The chemical problem at this site is to pair with the edge of a β-strand while accommodating the aromatic, aliphatic and positively charged side chains around it. The target is a ModE family transcriptional regulator from Piscirickettsiaceae, possibly just one domain of it, and the binder is a 64-residue miniprotein.

Target: MTLLADKTAALGASQAAELAEQDKIPGGAYSDWLHARLWIKGKNRSFIGIGRVELLENIARYGSMNQAAKEMGMSYKKAWKLVDELNEIYEQPLVAKAQGGKSGGGSVLTPKGEALVALFRQLEQGLSDHLQQASQQIEAFNQQ

Starting binder: SSPEERAEIEEEAKIVLKLDGLDPDDYEFFMYDDSGGITLAYFRHKKTGKIEIVVIIDLEKLLQ

Modelled complex:
Amino acid sequence: MTLLADKTAALGASQAAELAEQDKIPGGAYSDWLHARLWIKGKNRSFIGIGRVELLENIARYGSMNQAAKEMGMSYKKAWKLVDELNEIYEQPLVAKAQGGKSGGGSVLTPKGEALVALFRQLEQGLSDHLQQASQQIEAFNQQ
Amino acid sequence: SSPEERAEIEEEAKIVLKLDGLDPDDYEFFMYDDSGGITLAYFRHKKTGKIEIVVIIDLEKLLQ
């Protein structure tokens, strides 16, 4: 289960529509007035956001870069380019061909690719927890 | 903090706003915090007043 899917599923229909509009921009909403977005800086002023992390997660889920791209509404060429840029940033593969793949063309994450996804989601959860607490504290202060 | 540091942080944070499909001209950069490889850049939307926090993590600085 992904954290983004869980956040969306936990809301009522009206609140889900508001959150979805706020969330069409990568990142999360923590109140009606506070949004945040997490980025990891790489070499040469490159930036890795939730979009590339979701691509890697879908590659792992489906075992296929082509299927992952389809699920995200992007072209295979764009997906390949985003992965290739990650490989350049970290100077090692983040996605590899699946050895002995069922269709002979599958994809898996490398250990580095898995580590990047895990790190991003851990940092994202910490940020989300912090901003939820901060938002509640500010709202409580304003009620005094 | 220095004017040069503020300008560099603003420039970087606006790059990622553009990557999110936002127009940086719709936002006012008003505050930042930069500590040990973690940058928080604070923007206020000029029309709605809603706050966007851009969090940039520099893994190379954190791992040094």

At the start, the binder's third strand makes backbone hydrogen bonds along the target from Trp33 to Lys41. Its first helix lies against target Trp39 and Phe47, with salt bridges to target Arg37, Lys41 and Arg45. All structures here are computer models, and all binding effects are predicted from them rather than measured. Each step is compared with the parent sequence, the best design so far.

## Step 1: position 57

Looking at I57P, the predicted binding verdict is strongly unfavorable. Binder Ile57 contacts target Leu38 and Leu123 and makes backbone hydrogen bonds with target Trp39 and Lys41. The variant cannot be placed reliably. Proline lacks a backbone NH, so it probably disrupts the strand pairing.

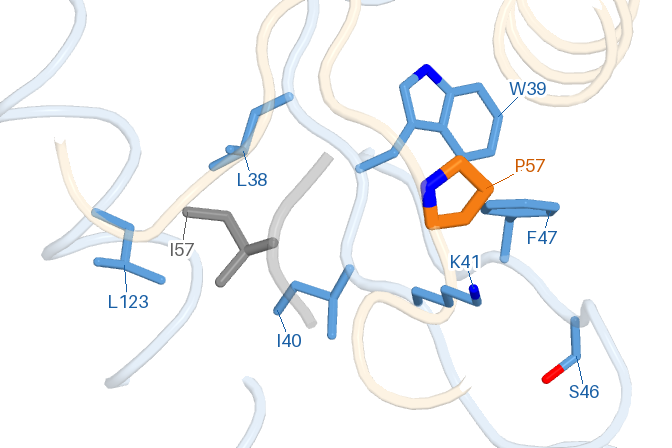
I57P overlaid on the parent's pose near target Leu38, Trp39, Lys41 and Leu123, with the old side chain gray, the new one orange and target residues blue. Dashes in these pictures mark polar contacts in a single prediction; the text follows the consensus of the predictions, so the two can differ.

## Step 2: positions 22 and 57

With L22Y and I57V in place, the binder is predicted to roughly match the parent sequence. Binder Tyr22 loses the leucine's contact with target Ile25. Val57 no longer reaches target Leu38 but keeps target Leu123 and the backbone hydrogen bonds, as suits a β-branched, strand-favoring residue.

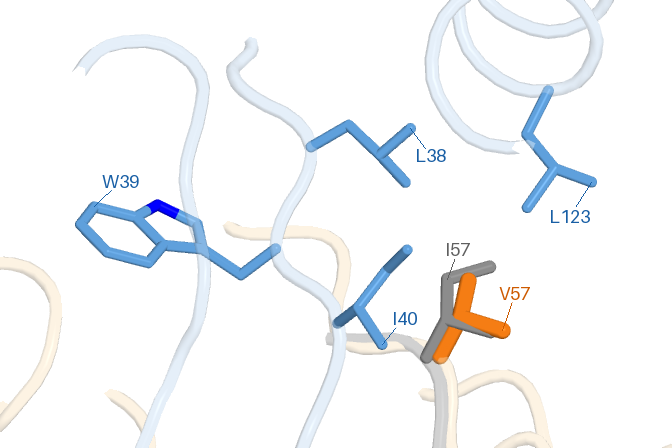
I57V with target Leu38, Trp39, Ile40 and Leu123.

## Step 3: positions 17 and 57

The L17Y/I57W variant is expected to be a far weaker binder than the parent sequence. No trustworthy pose emerges. Binder Leu17 has no consistent target contact, whereas Ile57 sits against target leucines, where an indole may be too bulky. That is the likelier cause, but the changes are not separated.

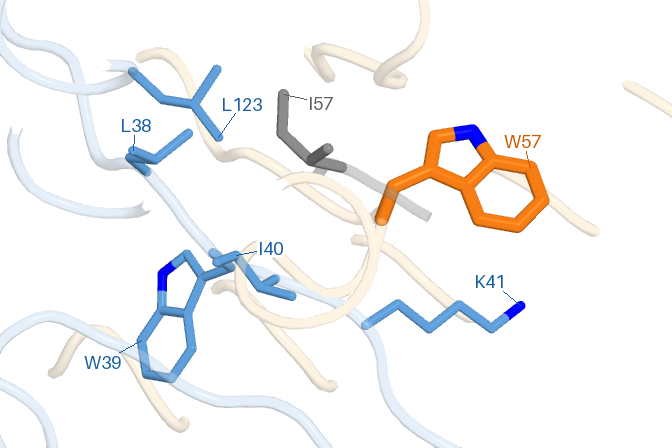
I57W overlaid on the parent's pose near target Leu38, Trp39 and Leu123.

## Step 4: position 16

Scored V16P. Predicted verdict: gain. Like the valine, Pro16 in the binder's first helix rests against target Trp39 and Phe47. The pose shifts, bringing binder Ile15 to target Arg45 and binder Ile57 to target Ile40. Proline's compact ring may suit the aromatic surface, or its backbone constraint may reseat the helix. V16P is carried forward.

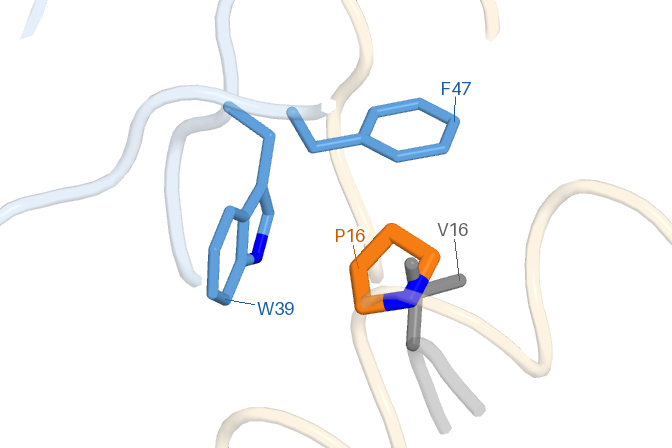
V16P with target Trp39 and Phe47.

## Step 5: positions 15 and 52

The short version for I15M with E52D: likely no change in binding. Binder Met15 keeps target Phe47 but loses target Arg45. Asp52, on the binder's pairing strand, preserves the glutamate's salt bridge to target Arg37 and hydrogen-bonds to target His35. Both changes largely conserve the local chemistry, and neither is kept.

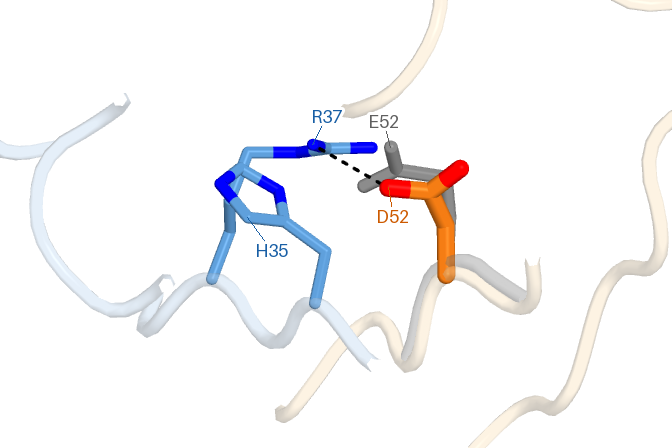
E52D with target His35 and Arg37, the old binder overlaid on the new pose.

## Step 6: position 16

Looking at P16E, the computed binding verdict is heavily unfavorable. Binder Glu16 keeps target Trp39 and adds a salt bridge to target Arg52 and a hydrogen bond to the backbone of target Gly49, but it leaves Phe47. As the pose shifts, binder Ile15 loses target Arg45 and Phe47, and binder Glu12 loses its bridge to target Lys41. The new polar bonds apparently cannot repay displacing the helix from its aromatic support.

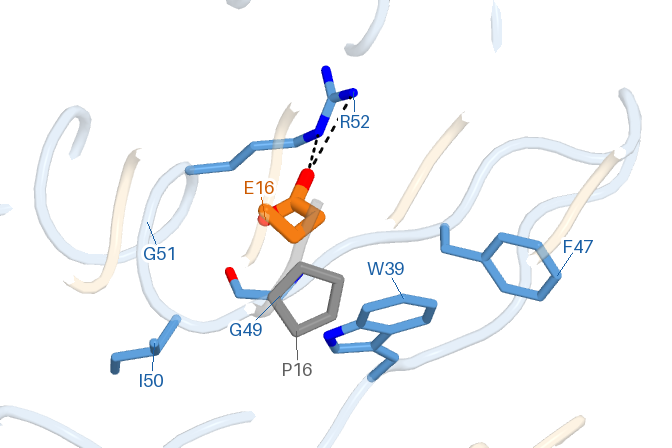
P16E with target Trp39, Phe47, Gly49 and Arg52, the old binder overlaid on the new pose.

## Step 7: positions 58 and 62

With D58T and L62F in place, the binder is modelled as about level with the parent sequence. Binder Thr58 gives up the salt bridge to target Lys41 and only grazes it. In a shifted pose, Phe62 on the binder's second helix newly reaches target Tyr90, Lys112, Ala115 and Leu116. Added burial and lost charge pairing may cancel.

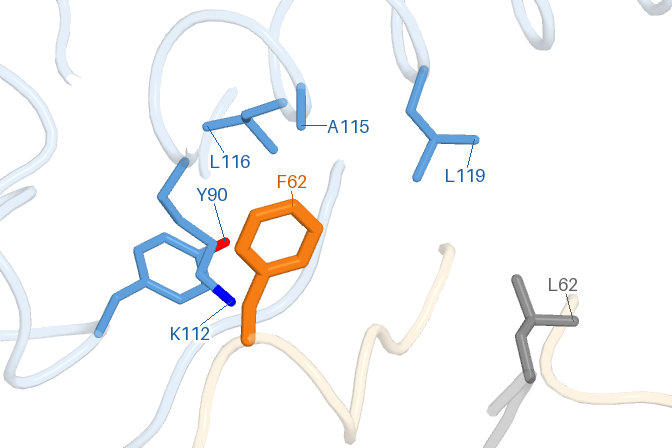
L62F with target Tyr90, Lys112, Ala115 and Leu116, the old binder overlaid on the new pose.

## Step 8: positions 11 and 33

The E11K/D33L variant is predicted to bind much like the parent sequence. Binder Glu11 only brushes target Arg45, and Lys11 puts a like charge nearby as the pose shifts. Binder position 33 makes no lasting target contact with either residue. Flexible side chains may be able to ease the repulsion.

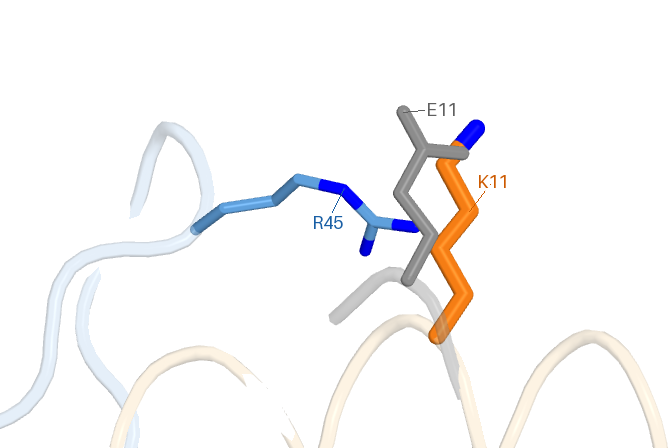
E11K with target Arg45.

## Step 9: position 60

Scored E60F. Computed verdict: gain. Glu60, in the binder's second helix, has no regular partner on the target, and Phe60 only skims target Ile89. The pose moves, with binder Asp58 settling against target Lys41 and binder Ile57 leaving target Ile40. These contacts do not clearly explain the improvement. E60F joins the parent sequence.

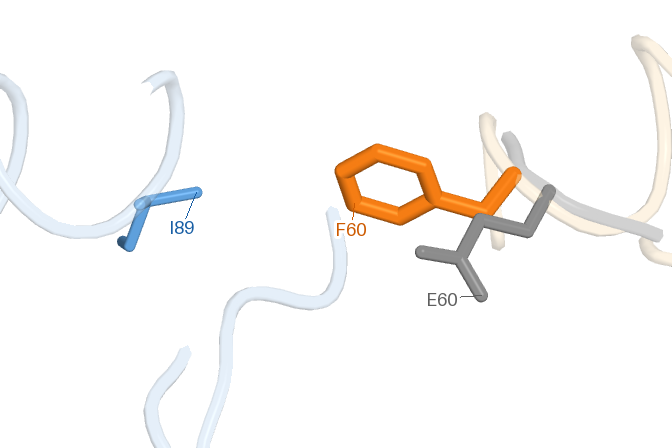
E60F with target Ile89.

## Step 10: position 12

The short version for E12D: likely worse binding. Binder Glu12 lies against target Lys41 and Phe47 and forms a salt bridge with the lysine. Asp12 keeps that bridge and Phe47, and adds a bridge to target Arg45, but loses the nonpolar contact with Lys41. Glutamate's extra methylene and greater helix preference may matter more than another ion pair.

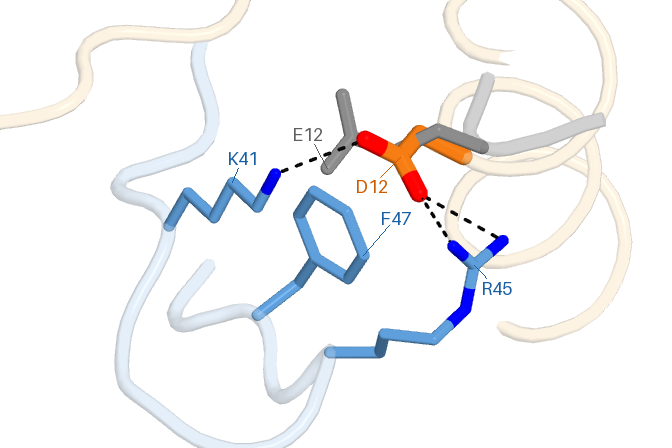
E12D with target Lys41, Arg45 and Phe47.

## Step 11: position 19

Looking at L19M, the predicted binding verdict is neutral. Binder Met19 leans on target Trp39 just as the leucine does, suggesting that either medium-sized nonpolar side chain can cover the indole. Leu19 stays.

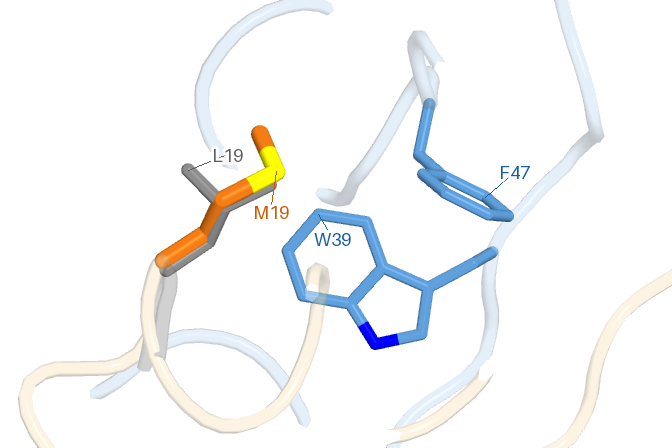
L19M with target Trp39 and Phe47.

## Step 12: positions 12 and 55

With E12M and V55L in place, the binder is predicted to underperform the parent sequence. Binder Met12 still touches target Lys41 and Phe47 but cannot form the salt bridge. Binder Leu55 retains the backbone hydrogen bonds to target Arg37 and Trp39 and the contact with target Leu127, but loses target Leu38. Either change could be responsible.

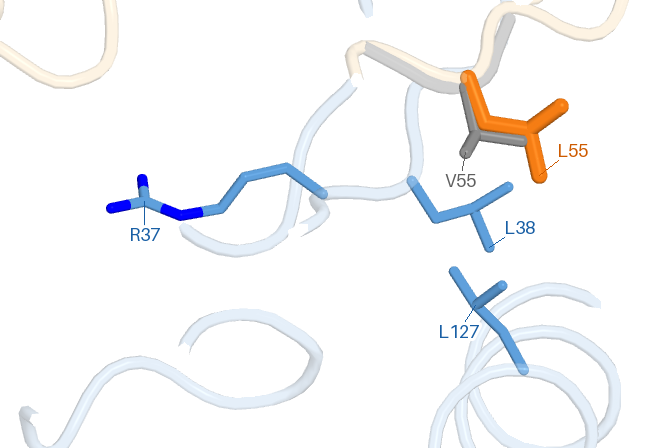
V55L with target Arg37, Leu38 and Leu127.

## Step 13: position 57

The I57P variant of the current parent sequence is expected to be a much weaker binder. Binder Ile57 here contacts target Leu38 and still pairs with the backbone of target Trp39 and Lys41. As in step 1, proline leaves no dependable pose, again pointing to the missing backbone NH.

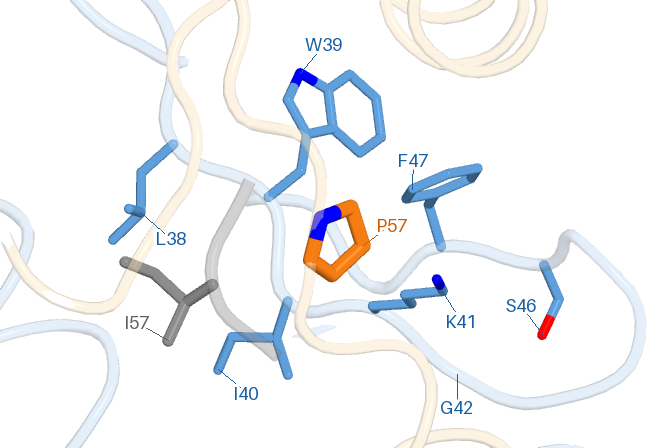
I57P overlaid on the parent's pose near target Leu38, Trp39, Ile40 and Lys41.

## Step 14: positions 12 and 55

Scored E12F with V55L. Predicted verdict: loss. Binder Phe12 meets target Lys41 and Phe47, with no salt bridge. Binder Leu55 keeps its backbone bonds and this time holds target Leu38 while losing Leu127; valine reaches both. Steps 12 and 14 each combine V55L with removal of the acid, so the blame remains unassigned.

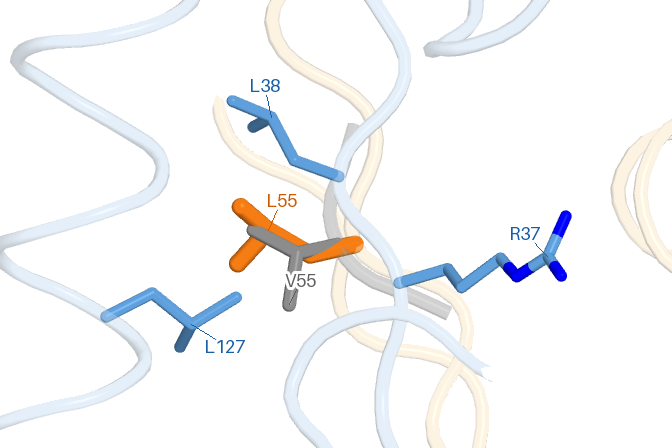
V55L with target Arg37, Leu38 and Leu127.

## Step 15: position 11

The short version for E11D: likely no change in binding. Binder Asp11 forms a salt bridge with target Arg45, which the glutamate hardly reaches. Together with step 8, this suggests that charge at this position counts for little.

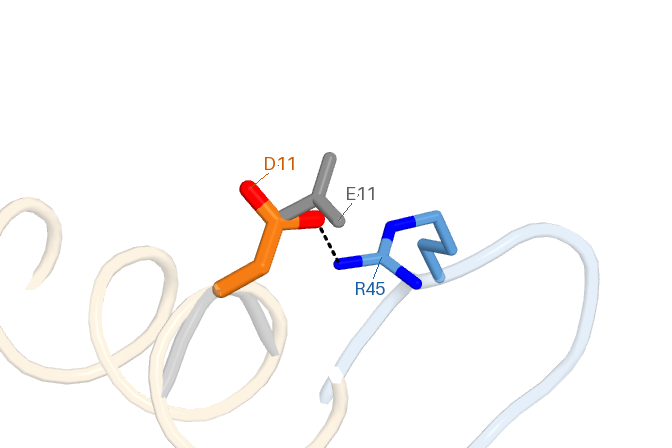
E11D with target Arg45, the old binder overlaid on the new pose.

## Step 16: positions 48 and 52

Looking at T48Q with E52Y, the predicted binding verdict is favorable. Binder position 48, in a loop, has no persistent target contact before or after. Tyr52 gives up the glutamate's hydrogen bond to target His35 but spreads across target Ile25, His35 and Arg37. A broad ring plausibly suits these imidazole, guanidinium and aliphatic surfaces, although its contribution is not isolated. Both changes are kept.

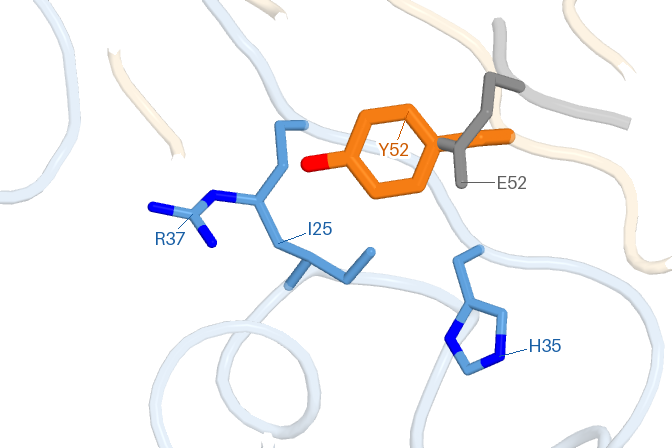
E52Y with target Ile25, His35 and Arg37.

## What the target wants

The best design carries V16P, T48Q, E52Y and E60F. It has a confidently modelled interface and is predicted to bind far better than the starting binder.

Final binder: SSPEERAEIEEEAKIPLKLDGLDPDDYEFFMYDDSGGITLAYFRHKKQGKIYIVVIIDLFKLLQ

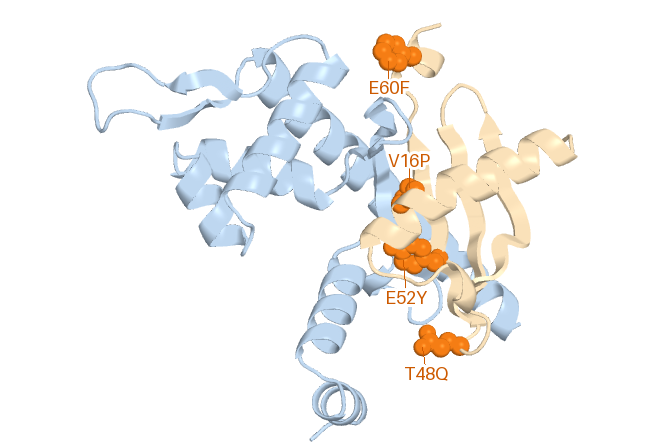
The final complex, with the target pale blue, the binder pale orange and side chains that differ from the start as orange spheres.

The predictions favor an unbroken pairing strand. Binder Ile51, Ile53, Val55 and Ile57 hydrogen-bond along target Trp33 to Lys41, while their β-branched side chains cover target Leu34, Ala36, Leu38 and Leu127. Binder Leu59 extends this cover to target Ile40 and Leu119. At binder position 57, valine appears tolerated, proline should be avoided and tryptophan is suspect. Valine remains the safer choice at 55.

In the binder's first helix, the predictions favor nonpolar residues against target Trp39 and Phe47: Ile15, leucine or methionine at 19, and proline at 16, where glutamate is strongly disfavored. Glutamate is the preferred residue at binder position 12, pairing with target Lys41, while binder Asp20 pairs with target Arg37. Aromatic residues at binder positions 52 and 60 are also favored, the first tested only alongside Gln48 and the second for unclear reasons. An added salt bridge alone is no guarantee of better predicted binding.